This site, on a DUF2249 domain-containing protein from Actinomycetes, presents three kinds of chemistry side by side: a helix with nonpolar side chains, a strand with backbone available for hydrogen bonding, and a loop with two adjacent acids. The problem for the binder, an antibody Fv, is to cover this mixed surface while compensating the polar groups for the water they lose.

Target: MKSQLPLNETPTQPHAGACGCHSQQAELPTLDARAIVPRLRHAAILGALESLTPGEAMGLIAPHNPVPLLQQIGDKYGDGVEVSYLSEDPWTLKFTRV

Starting design: VH: QVQLQESGPGLVKPSETLSLTCTVSGFTVSDDAWHWVRQAPGKGLEWLGVILPNGQTKYNTPFTSRLTISVDTSKNQFSLKLSSVTAADTAVYYCARMKDLSLDHWGQGTLVTVSS VL: EIVLTQSPDFQSVTPKEKVTITCRASQSIDWVLHWYQQKPDQSPKLLIKHAKTLESGIPSRFSGSGSGTDFTLTINSLEAEDAATYYCQQTYDKIKTFGQGTKLEIK

Co-folded model of the target and the binder:
Amino acid sequence: MKSQLPLNETPTQPHAGACGCHSQQAELPTLDARAIVPRLRHAAILGALESLTPGEAMGLIAPHNPVPLLQQIGDKYGDGVEVSYLSEDPWTLKFTRV
Amino acid sequence: QVQLQESGPGLVKPSETLSLTCTVSGFTVSDDAWHWVRQAPGKGLEWLGVILPNGQTKYNTPFTSRLTISVDTSKNQFSLKLSSVTAADTAVYYCARMKDLSLDHWGQGTLVTVSS
Amino acid sequence: EIVLTQSPDFQSVTPKEKVTITCRASQSIDWVLHWYQQKPDQSPKLLIKHAKTLESGIPSRFSGSGSGTDFTLTINSLEAEDAATYYCQQTYDKIKTFGQGTKLEIK
């Protein structure tokens, strides 16, 4: 069960061969709903989304195409949250507060 | 100013590979999901496949062994290759953008004829 | 594979009348069904997304309804320019499918 944000940096130590990880742009903080029990998923996801300010975005990994959740988000935020699909296996979405 | 445009040979010989490119303007090809759909003369629409922003592809079942969809981010294009074609592959081929699971922008279509 | 069956295959209609086209899915697809219009020699055009949401720029005489397995496209006062073939599509599943199409002609 993993509900934590990505670790804050880092370190500082930029030597040759420091990290081979390729984060060419700011990493998208992502919530993995597969690790959250079903009855808590919507509340956790909506809470994370509420924490974003305009211009910020988050990712969501879901065990299913989250059609009912998308209805709830549309009802609550209207066009104040943009949604896009990044992947369908696993289902991965990007939400952007506008 | 938003535009999708298919290009490629209009005539392909049987057993060869059909190759098409969709040039995208007004969108960044790496930001959206992109589909290929075809329509044989006088017939309905047939979904071929999709490529997602993370590079994942999914192909319609009859095409899984013959179809490849790929993206070229440097040219803002995506493409289709369909190998081992027959006359049954003669169709108008469309490229399309998927946003929120619907296909909201389509190219004008290009007819590809498979004939000796 | 999710099969979409449209009815009717063909309909000859009089302007200003109400037209109803149906799409039935072989299993539930929640609301993830879209309607496209294709006029002769043109690309398909998105009309309705997610069963009932009208795409920007589409006349309000078009409407959609339904959920689960049974969906309807309605044209409330047919215009001559609405002569076209209409397709439903589901994108609920990873394998996307279209209905076979419904052709509308004007009498």

All structures and binding changes here are computational predictions, not experimental observations. Numbering runs sequentially along each chain, without an antibody scheme. Binder residues are marked heavy or light, and unmarked residues belong to the target.

## Round 1

Problem: Heavy L52 in CDR-H2 rests against target S87 and E88. Heavy N54 touches L86 and S87 and shares a backbone hydrogen bond with L86. Is heavy L52->V with heavy N54->D a gain, a loss or neutral for binding?

Solution: A predicted loss, so the starting design stays. The variant has no reliably modelled position on the target. Valine may reach less far, or aspartate may be unwelcome near the acidic loop.

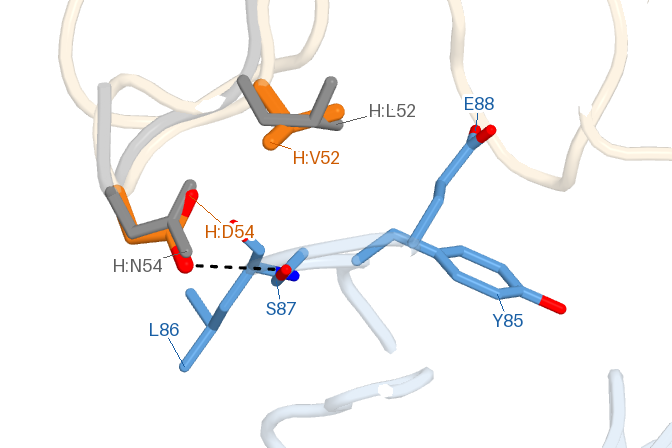
Heavy L52->V and heavy N54->D near target Y85 to E88, with old side chains gray, new ones orange and target residues blue. These views use one predicted model apiece and draw its polar contacts as dashes; a bond that most other predictions lack is treated as absent in the text.

## Round 2

Problem: Heavy K99 in CDR-H3 has no lasting target contact. Light K94 in CDR-L3 forms a salt bridge with D89, hydrogen bonds to the E88 backbone and lies against E88 and W91. If the binder carries heavy K99->S and light K94->S, does binding get stronger?

Solution: No, it is predicted to weaken, and both swaps are dropped. The new contacts are uncertain. Serine lacks the charge and reach of light K94, a plausible cause, though the heavy swap may also contribute.

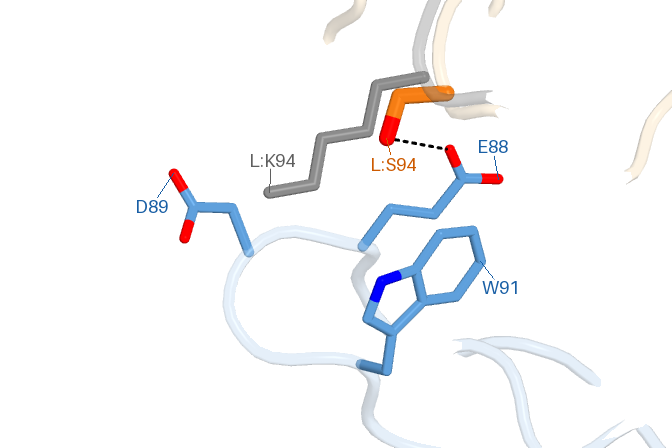
Light K94->S with target E88, D89 and W91.

## Round 3

Problem: Heavy P53 in CDR-H2 sits against Y85 and L86, while light K96 in CDR-L3 forms a salt bridge with E88. Does heavy P53->Y with light K96->R make a stronger binder than the best design so far?

Solution: No, a weaker one in the prediction, and neither swap is kept. No dependable arrangement of the complex emerges. Losing proline may loosen its loop, or either larger side chain may fit poorly.

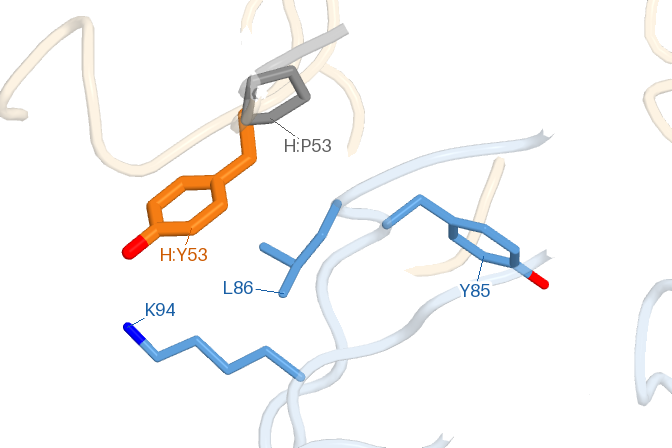
Heavy P53->Y with the target's Y85, L86 and K94.

## Round 4

Problem: Light Y92 in CDR-L3 leans on V67 in the target helix. For light Y92->Q, indicate the direction of any change in binding.

Solution: No change is predicted, and tyrosine stays. Glutamine gives up the V67 contact and hydrogen bonds to N65, apparently an even trade.

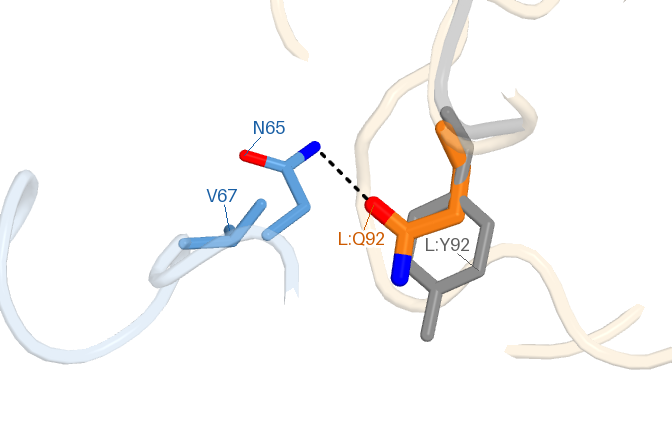
Light Y92->Q with target N65 and V67.

## Round 5

Problem: Heavy L52 touches S87 and E88, and heavy P53 touches Y85 and L86. Label heavy L52->I with heavy P53->T as gain, loss or neutral.

Solution: A computed loss, leaving the starting design in place. The binder's placement is too uncertain to assign contacts. Both new residues branch close to the backbone, which, along with the removal of proline, may distort CDR-H2.

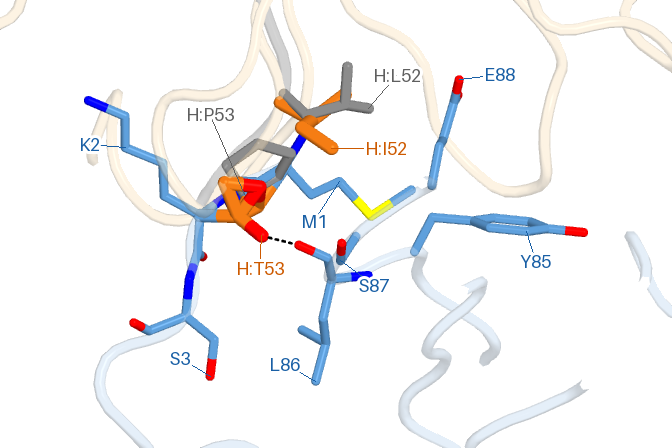
Heavy L52->I and heavy P53->T with target M1 to S3 and Y85 to E88.

## Round 6

Problem: Heavy K58 in CDR-H2 makes no consistent contact with the target. If the binder carries heavy K58->N, does binding get stronger?

Solution: Yes, predicted binding gets much stronger, and this becomes the best design so far. Heavy N58 hydrogen bonds to E88, and heavy Q56 now also rests against that glutamate. The short amide probably sits at a bonding distance that the long, flexible lysine does not hold. Here, placement seems to count for more than positive charge.

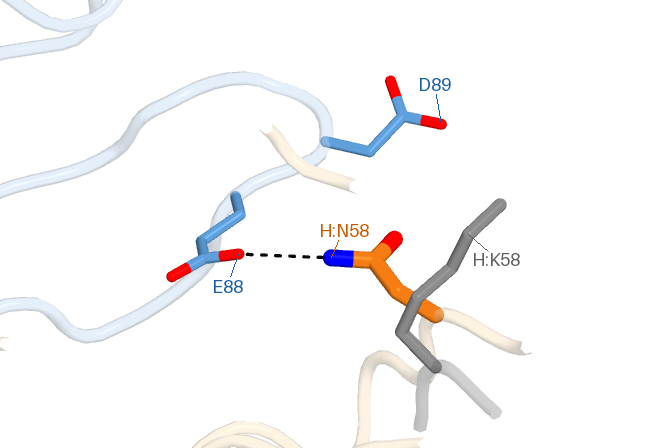
Heavy K58->N with target E88 and D89.

## Round 7

Problem: Heavy N54 bonds backbone to backbone with L86 and touches L86 and S87. Light D30 in CDR-L1 lies against V67. Does heavy N54->S with light D30->Y bind more strongly than the best design so far?

Solution: Yes, modelled binding is stronger, and both swaps carry forward. Serine keeps the backbone pairing and adds a hydrogen bond to the L86 backbone, while tyrosine covers V67 and P68. Light W31 also gains a hydrogen bond to Q71, and light Y92 now touches N65. A ring plausibly suits the nonpolar helix face better than a carboxylate, but either swap could supply the gain.

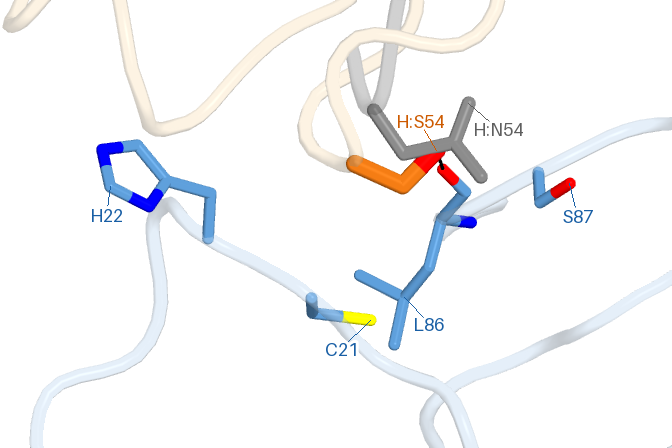
Heavy N54->S with target C21, H22, L86 and S87.

## Round 8

Problem: Light T91 in CDR-L3 only grazes N65. Which way, if any, does light T91->N move binding?

Solution: Predicted binding holds about level, so threonine remains. Asparagine has equally little contact with N65, suggesting that neither small polar side chain is placed to contribute much.

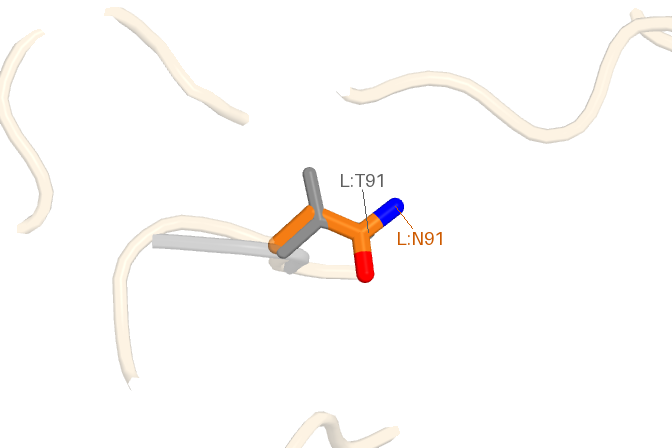
Light T91->N, with no target residue near enough to draw.

## Round 9

Problem: Heavy P53 now rests on L86. Light Y92 touches N65 and V67 and makes a backbone hydrogen bond to N65. Classify heavy P53->G with light Y92->L as gain, loss or neutral.

Solution: A large predicted loss, and the pair is discarded. Leucine preserves the tyrosine's contacts, but glycine no longer holds against the target. Heavy Q56 loses its contacts with D89, and light W31 touches Q71 without hydrogen bonding to it. Trading rigid proline for flexible glycine may unsettle CDR-H2, although this round alone cannot separate the swaps.

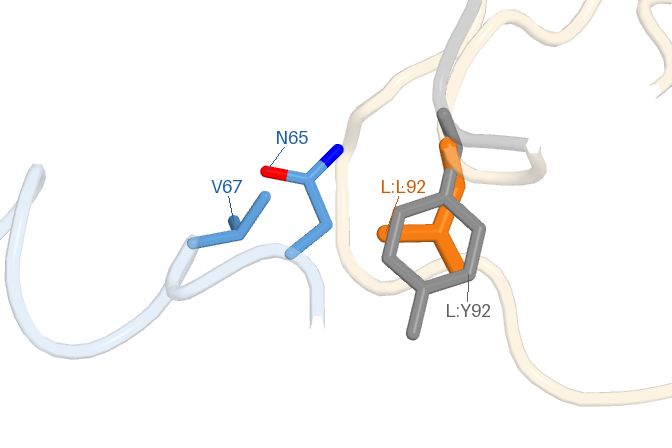
Light Y92->L with target N65 and V67.

## Round 10

Problem: Heavy Q56 in CDR-H2 hydrogen bonds to S87 and to the backbone of E88 and D89, lying against both acids. Light T53 in CDR-L2 has no stable target contact. Would heavy Q56->E with light T53->Q strengthen binding?

Solution: No, it is expected to weaken greatly, so neither is adopted. Glutamate keeps the bonds to the target backbone but loses the one to S87 and brings negative charge close to E88. Heavy L52 also slips off L86. Since light Q53 remains unengaged, repulsion at the acidic loop is the likelier explanation.

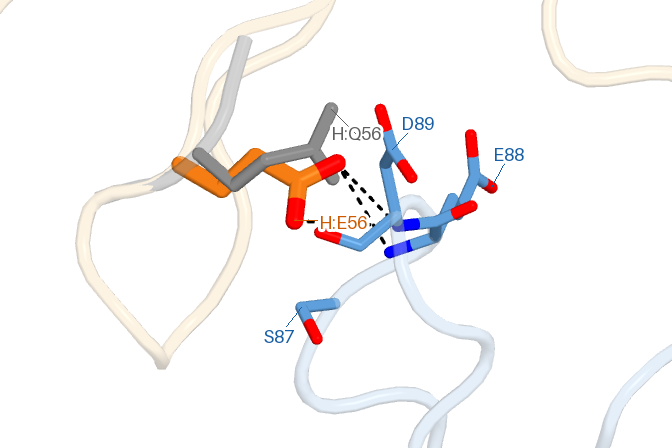
Heavy Q56->E with target S87, E88 and D89.

## Round 11

Problem: Heavy L52 now lies along Y85, L86, S87 and E88, while heavy D100 in CDR-H3 just brushes V83. Is the variant with heavy L52->F and heavy D100->G a stronger binder than the best design so far?

Solution: Yes, it is predicted to be stronger, and both swaps are kept. Phenylalanine touches the same residues as leucine, and glycine only skims V83 and Y85, so the contacts do not explain the gain. The ring may cover the strand more fully, or removing an acid may help against this acidic site.

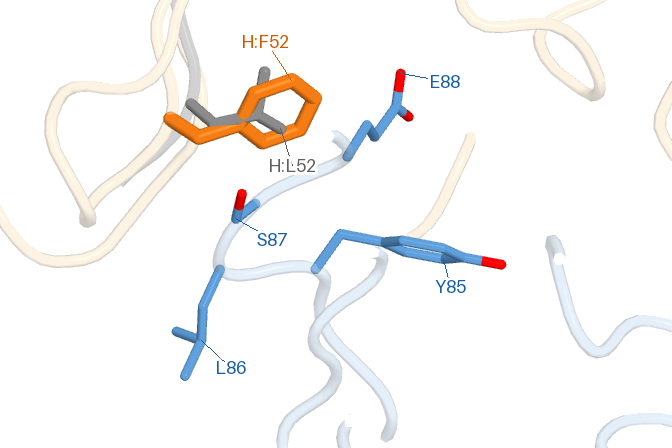
Heavy L52->F with target Y85, L86, S87 and E88.

## Round 12

Problem: Light K96 pairs its positive charge with E88. For light K96->H, give the direction of any change in binding.

Solution: Sharply downward in the prediction, so lysine stays. Histidine scarcely reaches E88, and the salt bridge disappears. Light K94 also loses its bridge to D89, heavy Q56 its hydrogen bond to S87, and light Y92 its packing against N65. Being shorter and mostly uncharged at neutral pH, histidine probably cannot secure the acidic loop.

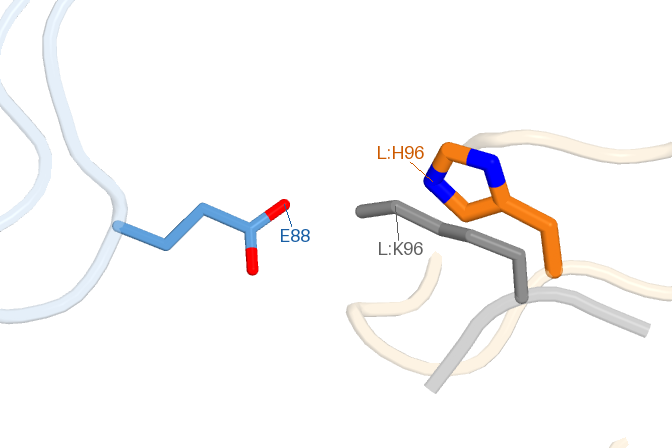
Light K96->H with target E88.

## Round 13

Problem: Heavy L101 in CDR-H3 touches Y85. Light Y92 meets N65 and V67, with a backbone hydrogen bond to N65. Label heavy L101->T with light Y92->W as gain, loss or neutral.

Solution: Neutral, as modelled, and the best design so far is unchanged. Threonine still touches Y85. Tryptophan keeps the backbone bond and the V67 contact, though not the packing against N65. Both positions seem tolerant, unless opposing effects cancel.

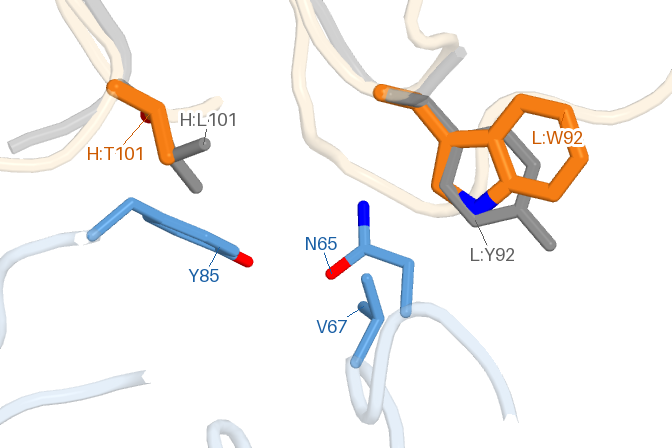
Light Y92->W and heavy L101->T with target N65, V67 and Y85.

## Round 14

Problem: Light Y92 still has its backbone bond to N65 and rests against N65 and V67. If the only swap is light Y92->L, does binding get stronger?

Solution: No, computed binding stays about the same, and tyrosine is retained. Leucine keeps both interactions with N65 but loses V67, while light W31 adds packing against Q71. The ring appears dispensable, which points to heavy P53->G as the likely cause of the loss in round 9, although the surrounding design differs.

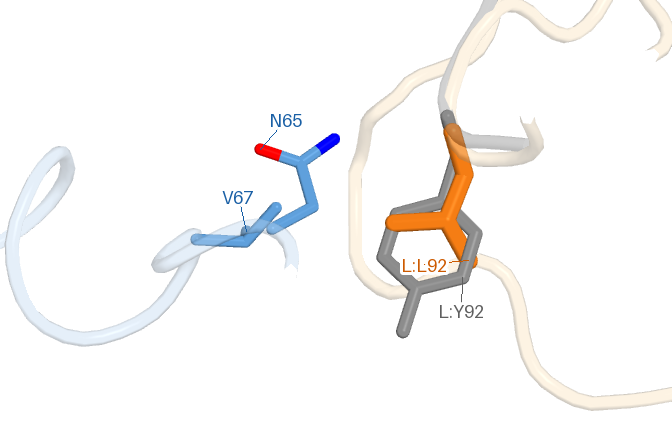
Light Y92->L beside target N65 and V67.

## Round 15

Problem: Heavy S54 hydrogen bonds to the L86 backbone through both its own backbone and its hydroxyl. Is heavy S54->Y a stronger binder than the best design so far?

Solution: No, the two are predicted to be about equivalent, so serine stays. Tyrosine retains the backbone pairing and replaces the hydroxyl's bond with packing against L86 and T92. Heavy Q56 loses hydrogen bonds to S87 and the D89 backbone, while settling against S87. The added packing may offset the lost bonds.

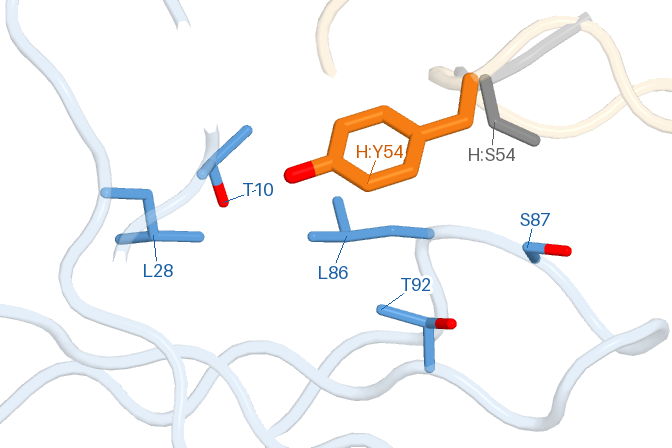
Heavy S54->Y with target T10, L28, L86, S87 and T92.

## What the predictions favor

The best design overall comes from round 11 and is predicted to bind far better than the start, with a confidently modelled interface. It carries heavy L52->F, heavy N54->S, heavy K58->N, heavy D100->G and light D30->Y.

Final design: VH: QVQLQESGPGLVKPSETLSLTCTVSGFTVSDDAWHWVRQAPGKGLEWLGVIFPSGQTNYNTPFTSRLTISVDTSKNQFSLKLSSVTAADTAVYYCARMKGLSLDHWGQGTLVTVSS VL: EIVLTQSPDFQSVTPKEKVTITCRASQSIYWVLHWYQQKPDQSPKLLIKHAKTLESGIPSRFSGSGSGTDFTLTINSLEAEDAATYYCQQTYDKIKTFGQGTKLEIK

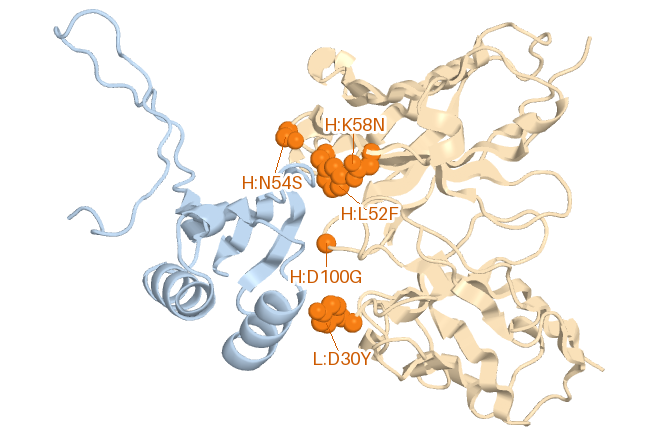
The final complex, with the target pale blue, the binder pale orange and side chains that differ from the start as orange spheres.

At the target's acidic E88 and D89, the predictions favor lysines at light 94 and light 96 for salt bridges, and neutral amides at heavy 56 and heavy 58 for hydrogen bonds. The evidence is clearest for heavy N58 and light K96, each tested by a single swap.

Along the strand, they favor proline at heavy 53, a large nonpolar side chain at heavy 52, and backbone pairing between heavy 54 and target L86, which serine and tyrosine both allow. On the helix, light Y30, light W31 and light V32 supply aromatic and nonpolar cover around V67. Support for heavy F52, heavy P53, heavy G100 and light Y30 comes only from paired swaps. Light 92 accepts varied side chains, and light 91 and heavy 101 appear to tolerate the alternatives tried.

The predictions argue against adding acids to CDR-H2 near the target's acidic loop, replacing heavy P53, or giving up either salt-bridging lysine.